Antibody Fv variants against a Zn-dependent protease with an MMP-like domain

The starting design is an antibody Fv that lies along a helix, a loop and a strand of its target, a Zn-dependent protease with an MMP-like domain.

Target sequence: MPVRMSDDDFDGLVSDALDTIPAELTDAIDNVVILVEAHNPEAPDILGLYHGVALTSRDHDYGGFLPDTITIYREPILAMCHSREQVVHEVAVTVIHEIAHHFGIDDAWLHANGWG

Starting design: VH: EVQLVESGGGLVQPGGSLRLSCAASGFRKFNSIMNWVRQAPGKGLEWVGEIRINTDGDTTHYAESVKGRFTISRDDSKNSLYLQMNSLKTEDTAVYYCARTLMIILSHGSERLIMNPWGQGTTVTVSS VL: DIVMTQTPLSLSVTPGQPASISCKSSQSLLDSNGHTRFNWVLQKPGQSPQRLIYEVSRRASGVPDRFSGSGSGTDFTLKISRVEAEDVGVYYCMQQLTLITFGQGTKLEIK

The predicted pose of the binder on its target:
């Protein structure tokens, strides 16, 4: 049975998950805003999304206005998890994968190092 | 994971100055508020100030007891937070901690504020 | 500034017995989005402070379920259903509505 919890409980587990991510895997990000939403209406099954402007498309007016974000989608994550511990793990994996895809880190490397 | 390590404490005369450092691996990775909190010998916790990192400039706030004398700043190249303490008084004697408040933004625009972790503390003694 | 007042300032408890700590704020800690910006922090002997309970009643990771928080508005309570030796330390309430203010602390000791 998929795990059930309040939105407030989920948000607490998101915080726990972020604190489990090794610092070396987050070296590429700076001042990223964490968002929690129910689901992505255009892609209801995705677990997360990194949204940011690539450095090559930024100009000198960019730096004050558009922080990078990682959105964590609560409903699809809860639907695939059966315990609070699985939620913490899945959120951490989701964040790591979104960082990796945005910055070109190999999925095979992530799998080989326990983040598949 | 985020780790906070304070340094720079010591013995200083009243009226003197001292700069504390907080080595904060990873604190800039996710949007956060960084705090200084102090604890005088045998006393409770007292918030000293915060730095909130914004894309168009940092915002700082201070407790009234230190306003005008203490300044919080950061150096991204060293992943460090600083507390510059000027015009020190004997009342400033304390263990000084840095602490992070993580901000999680919800879909309707409100925030979850999660204060964790705390550093180990560094001791400042202001004595003549 | 928001004043946080804890009672009692000291507790001496026999192991296995309950404990209760009260905290009152000088104004409501409910924000315009419905979040109550109230937390409990624990400082064990010789250690740094650590998060215990956030947003009134949410236990931090690793906090045993014998700890429970409750309250609303200006009145908040921390309860420990069965005190254990590892629970010794100083418990602080903390508001996060306007900057940060701590209560005076409550020292919990084992009798």

All structures and binding effects described here are computed predictions, not measurements. Numbering is sequential along each chain.

Heavy-chain CDR-H1 and CDR-H3 form backbone hydrogen bonds along target Asn31 to Val36, while heavy-chain Phe30 and Ile104 meet hydrophobic residues of the helix and strand. Arginines from both chains pair with the helix's aspartates.

1. Q: Heavy-chain Asn31 hydrogen-bonds to target Asn31 and Val32, and heavy-chain Ile104 touches target Val14, Ser15, Ile34 and Val36. Does mutating Asn31 to Phe and Ile104 to Met strengthen the predicted hold? A: No, predicted binding weakens, and the start remains the running best. The candidate cannot be placed reliably, so contacts offer no explanation.

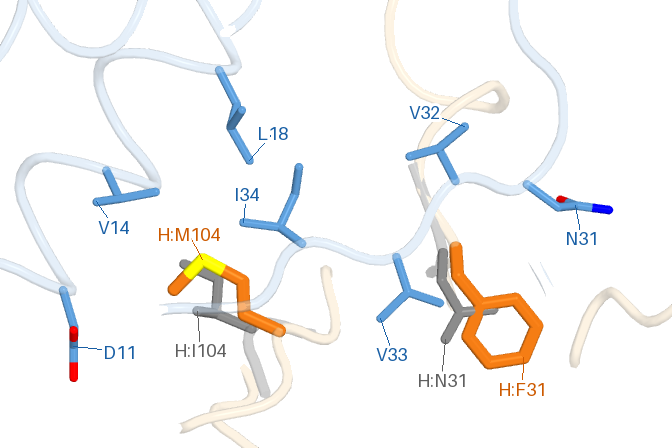
Heavy-chain Asn31 to Phe and Ile104 to Met, with old side chains gray, new ones orange and target residues, including Val14, Asn31 and Ile34, blue. Throughout, dashed lines are the polar contacts of just the one model drawn; the discussion ignores those that don't recur across predictions.

2. Q: Heavy-chain Met34 has no lasting target contact, and heavy-chain Ser107 shares a backbone hydrogen bond with target Val36. Would you keep or drop Met34 to Ile with Ser107 to Glu? A: Keep it as the running best; predicted binding improves greatly. Glu107 hydrogen-bonds to target Ala38's backbone and lies against target Glu37 despite their like charges. Those contacts may help, or Ile34 may support CDR-H1; neither mutation is isolated.

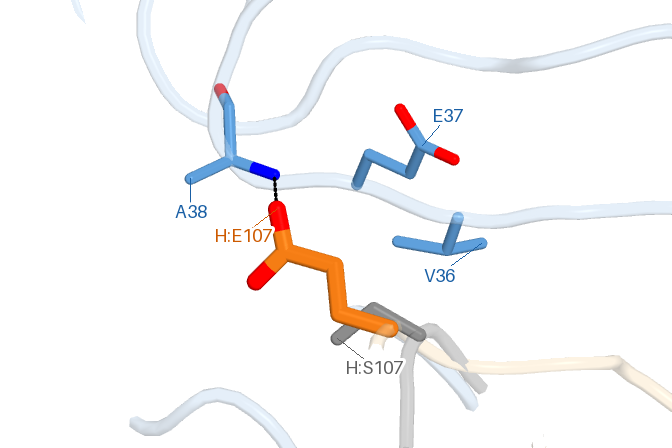
Heavy-chain Ser107 to Glu, beside target Val36, Glu37 and Ala38.

3. Q: Heavy-chain Ile104 now rests against target Asp11, Val14, Ile34 and Val36. Say whether Ile104 to His raises predicted binding. A: It doesn't; it lowers it sharply, so Ile104 stays. No dependable arrangement emerges, but a polar ring probably suits this largely hydrophobic patch poorly.

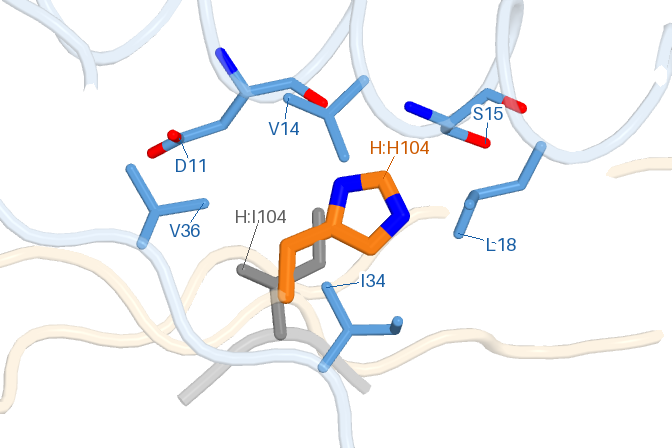
Heavy-chain Ile104 to His, overlaid on the earlier complex, near target Val14, Ile34 and Val36.

4. Q: Heavy-chain Glu107 contacts target Glu37 and Ala38. In predicted binding, is Glu107 to Asp an improvement or a regression? A: Neither; it performs on par, and Glu107 stays. Asp107 still touches target Glu37 and trades the Ala38 hydrogen bond for a backbone one with Val36, suggesting that reaching Ala38 is not essential.

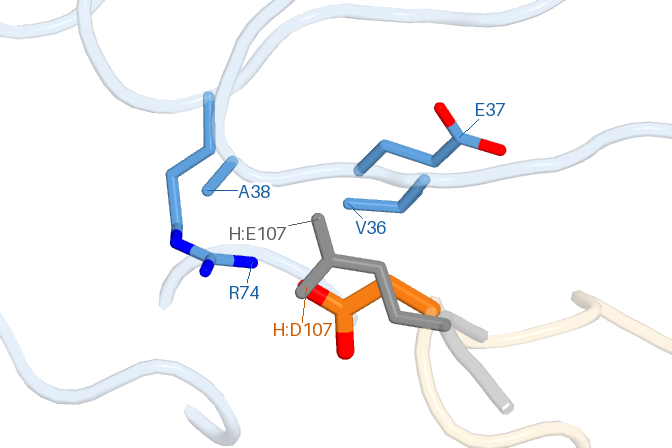
Heavy-chain Glu107 to Asp, with target Val36, Glu37, Ala38 and Arg74.

5. Q: On the heavy chain, Ser32 grazes target Asn31, Thr55 rests on target Phe65, and Leu106 brushes target Asp11 and Val36. Is combining Ser32 to Gly, Thr55 to Ser and Leu106 to Phe predicted to improve on the running best? A: No, it is a large step backward and is dropped. Its placement is uncertain. Glycine might loosen the loop or phenylalanine crowd it, but the causes cannot be separated.

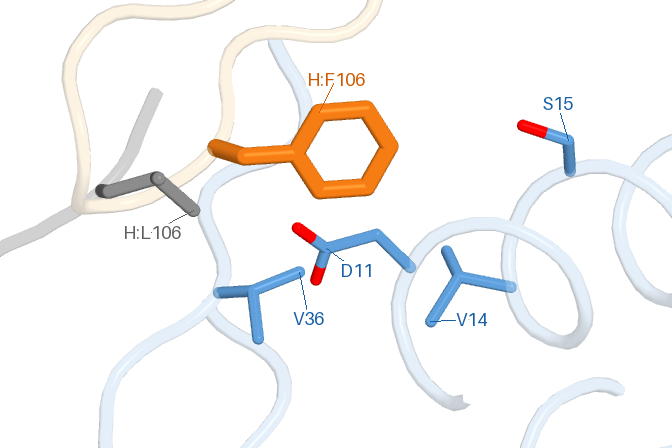
Heavy-chain Leu106 to Phe, near target Asp11, Val14 and Val36.

6. Q: Light-chain Arg58 forms a salt bridge with target Asp8. Arg58 to Asn: keep or toss? A: Keep; predicted binding improves, giving a new running best. Asn58 still touches target Asp8 but loses the salt bridge, so the contacts do not explain the gain. A smaller side chain may fit more easily.

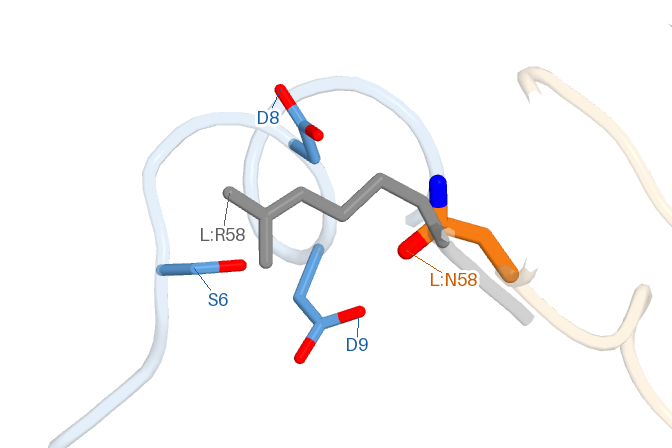
Light-chain Arg58 to Asn, beside target Ser6, Asp8 and Asp9.

7. Q: Heavy-chain Arg112 forms salt bridges with target Asp8 and Asp11. Does Arg112 to Lys strengthen the modelled grip? A: No, predicted binding gets weaker, and Arg112 stays. Lys112 pairs with target Asp8 but merely touches Asp11. Arginine's broad charged tip probably spans the aspartates better, and a new salt bridge from heavy-chain Glu107 to target Arg74 apparently cannot compensate.

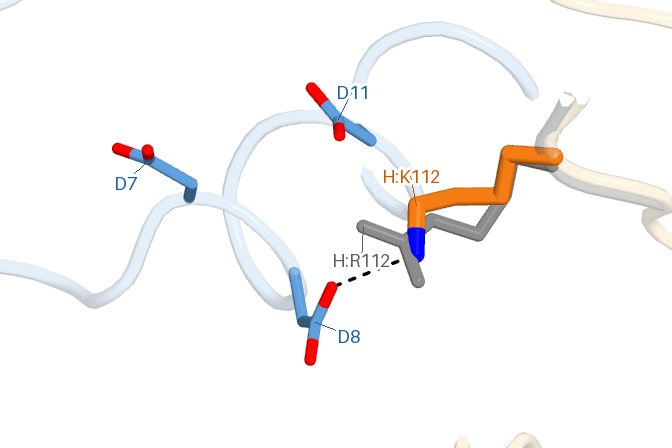
Heavy-chain Arg112 to Lys, with target Asp7, Asp8 and Asp11.

8. Q: Heavy-chain Leu102 touches target Ser15 and Leu18, heavy-chain Ile114 touches target Ser15, and light-chain Tyr54 touches target Gly12. Would you keep or drop Leu102 to Asp, Ile114 to Val and Tyr54 to Phe together? A: Drop them; predicted binding suffers badly. Asp102 hydrogen-bonds to target Ser15 but sits near Asp19, where repulsion is a plausible cause. Val114 touches target Gly12 and Ser15, Phe54 loses steady contact, and heavy-chain Arg28 loses its bonds to target Asp30 and Asn31, so the blame may be shared.

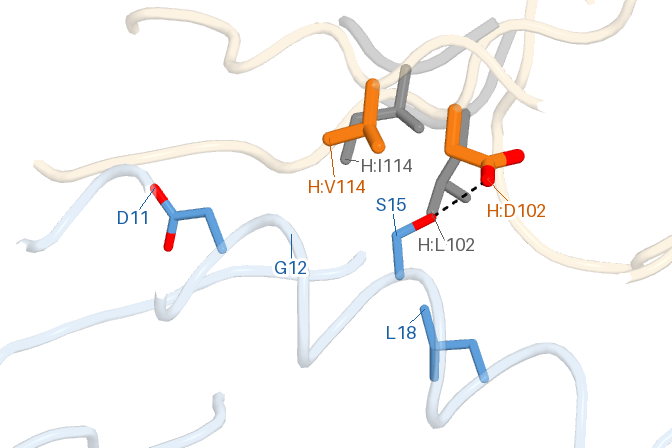
Heavy-chain Leu102 to Asp and Ile114 to Val, near target Gly12, Ser15 and Leu18.

9. Q: Heavy-chain Arg28 bonds to target Asp30 and Asn31, heavy-chain Glu107 contacts target Glu37 and Ala38, and light-chain Ile100 makes no consistent contact. Say whether combining Arg28 to Gly, Glu107 to Asp and Ile100 to Thr raises predicted binding. A: It doesn't; it lowers it, and the candidate is dropped. Gly28 keeps the backbone bond but loses the salt bridge to target Asp30, Asp107 stays against target Glu37, and Thr100 remains unengaged. Since Asp107 alone was neutral earlier, the lost salt bridge is the likeliest cause.

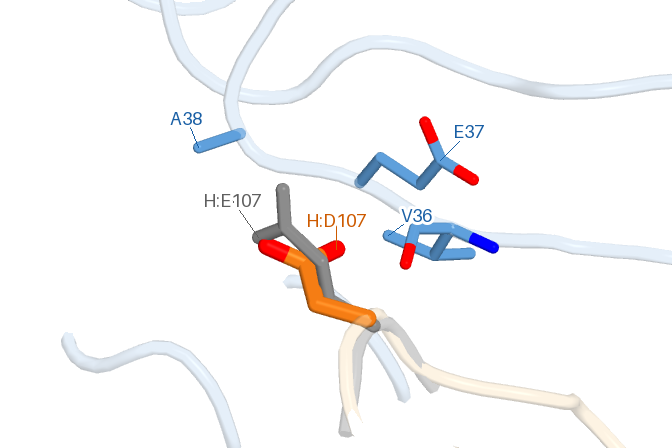
Heavy-chain Glu107 to Asp, beside target Val36, Glu37 and Ala38.

10. Q: Heavy-chain Asn31 engages target Asn31, Val32 and Val33, while heavy-chain Glu107 meets target Glu37 and Ala38. Is Asn31 to Gln with Glu107 to Leu a predicted improvement or regression? A: A large regression, so neither is kept. Gln31 retains target Val32 and Val33 but loses the hydrogen bond to target Asn31, and Leu107 only skims target Val36. Lost polar contacts at either position could be responsible.

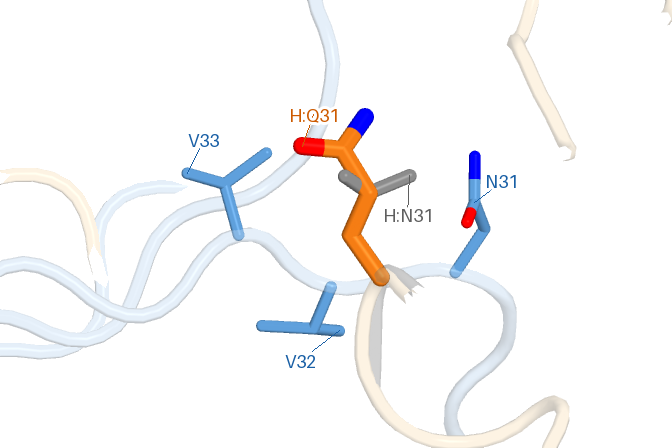
Heavy-chain Asn31 to Gln, with target Asn31, Val32 and Val33.

11. Q: Light-chain Asn58 rests against target Asp8. Is Asn58 to Ser predicted to improve on the running best? A: No, they are roughly equal, and Asn58 stays. Ser58 only brushes target Asp8 and Asp9, while light-chain Tyr54 gains contact with Asp8. Either small polar residue seems adequate.

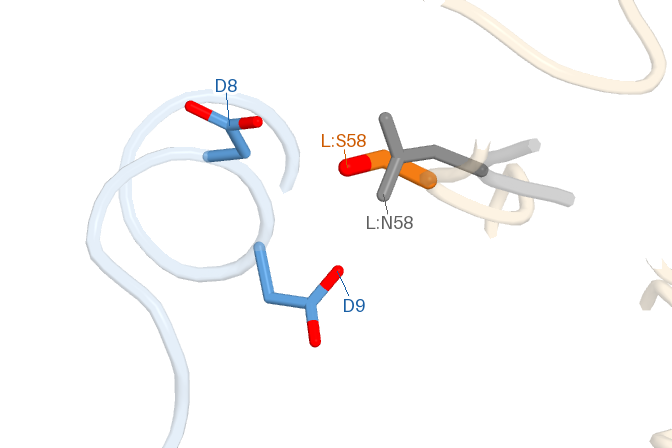
Light-chain Asn58 to Ser, beside target Asp8 and Asp9.

12. Q: Heavy-chain Leu106 grazes target Asp11 and Val36, heavy-chain Asn116 grazes target Asp19, and light-chain Ser61 hydrogen-bonds to target Asp16. Leu106 to Trp, Asn116 to Tyr and Ser61 to Tyr: keep or toss? A: Toss; predicted binding worsens greatly. The aromatic rings may be too bulky, though without a trustworthy structure that remains a guess.

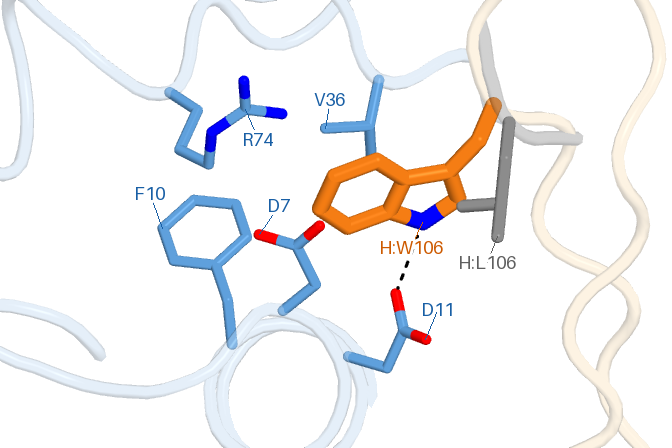
Heavy-chain Leu106 to Trp, near target Phe10, Asp11, Val36 and Arg74.

13. Q: Heavy-chain Asn54 skims target Asn31, heavy-chain Ile104 contacts target Asp11, Val14, Ile34 and Val36, and light-chain Tyr54 touches target Gly12. Do Asn54 to Gly, Ile104 to Leu and Tyr54 to Arg strengthen the predicted hold? A: Yes, and this becomes the running best. Gly54 and Leu104 keep their predecessors' contacts, while light-chain Arg54, in the framework, forms a salt bridge with target Asp8 and hydrogen-bonds to its backbone. Positive charge at this acidic helix plausibly helps, though no mutation is tested alone.

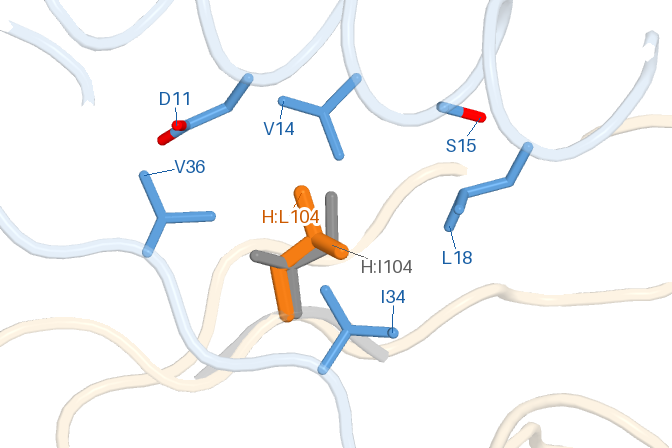
Heavy-chain Ile104 to Leu, with target Asp11, Val14, Ile34 and Val36.

14. Q: Heavy-chain Thr55, in CDR-H2, lies against target Phe65 and Pro67. Is Thr55 to Val a predicted improvement or regression? A: Neither; it performs on par, and Thr55 stays. The similarly shaped valine keeps the same contacts, suggesting that the hydroxyl matters little.

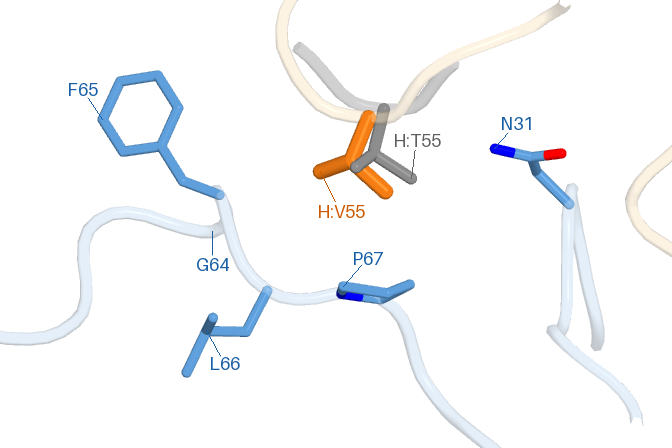
Heavy-chain Thr55 to Val, beside target Phe65 and Pro67.

The overall best is candidate 13, with a confidently modelled interface and far better predicted binding than the start. It carries heavy-chain Met34 to Ile, Asn54 to Gly, Ile104 to Leu and Ser107 to Glu, plus light-chain Tyr54 to Arg and Arg58 to Asn.

Final design: VH: EVQLVESGGGLVQPGGSLRLSCAASGFRKFNSIINWVRQAPGKGLEWVGEIRIGTDGDTTHYAESVKGRFTISRDDSKNSLYLQMNSLKTEDTAVYYCARTLMLILEHGSERLIMNPWGQGTTVTVSS VL: DIVMTQTPLSLSVTPGQPASISCKSSQSLLDSNGHTRFNWVLQKPGQSPQRLIREVSNRASGVPDRFSGSGSGTDFTLKISRVEAEDVGVYYCMQQLTLITFGQGTKLEIK

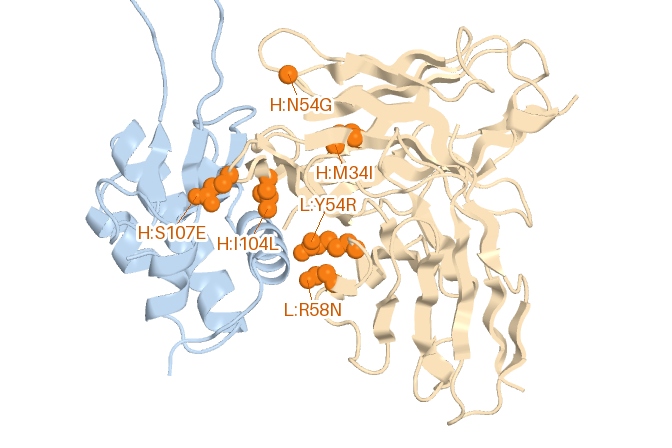
The final complex, with the target pale blue, the binder pale orange and side chains that differ from the start as orange spheres.

The predictions favor a binder that follows the target's backbone with heavy-chain residues 28, 29, 31 and 105 and covers the adjoining hydrophobic patch with heavy-chain Phe30, Leu102 and leucine or isoleucine at 104. They also favor heavy-chain Asn31, glutamate or aspartate at 107, and threonine or valine at 55.

Around this core, the favored design meets the target's aspartates with arginines at heavy-chain 28, 100 and 112 and light-chain 51 and 54, although light-chain 58 does better small and polar. The predictions argue against heavy-chain His104 and Lys112. Less certainly, since these came in combinations, they disfavor heavy-chain Gly28, Asp102, Leu107, larger residues at 31 and aromatic bulk at 106.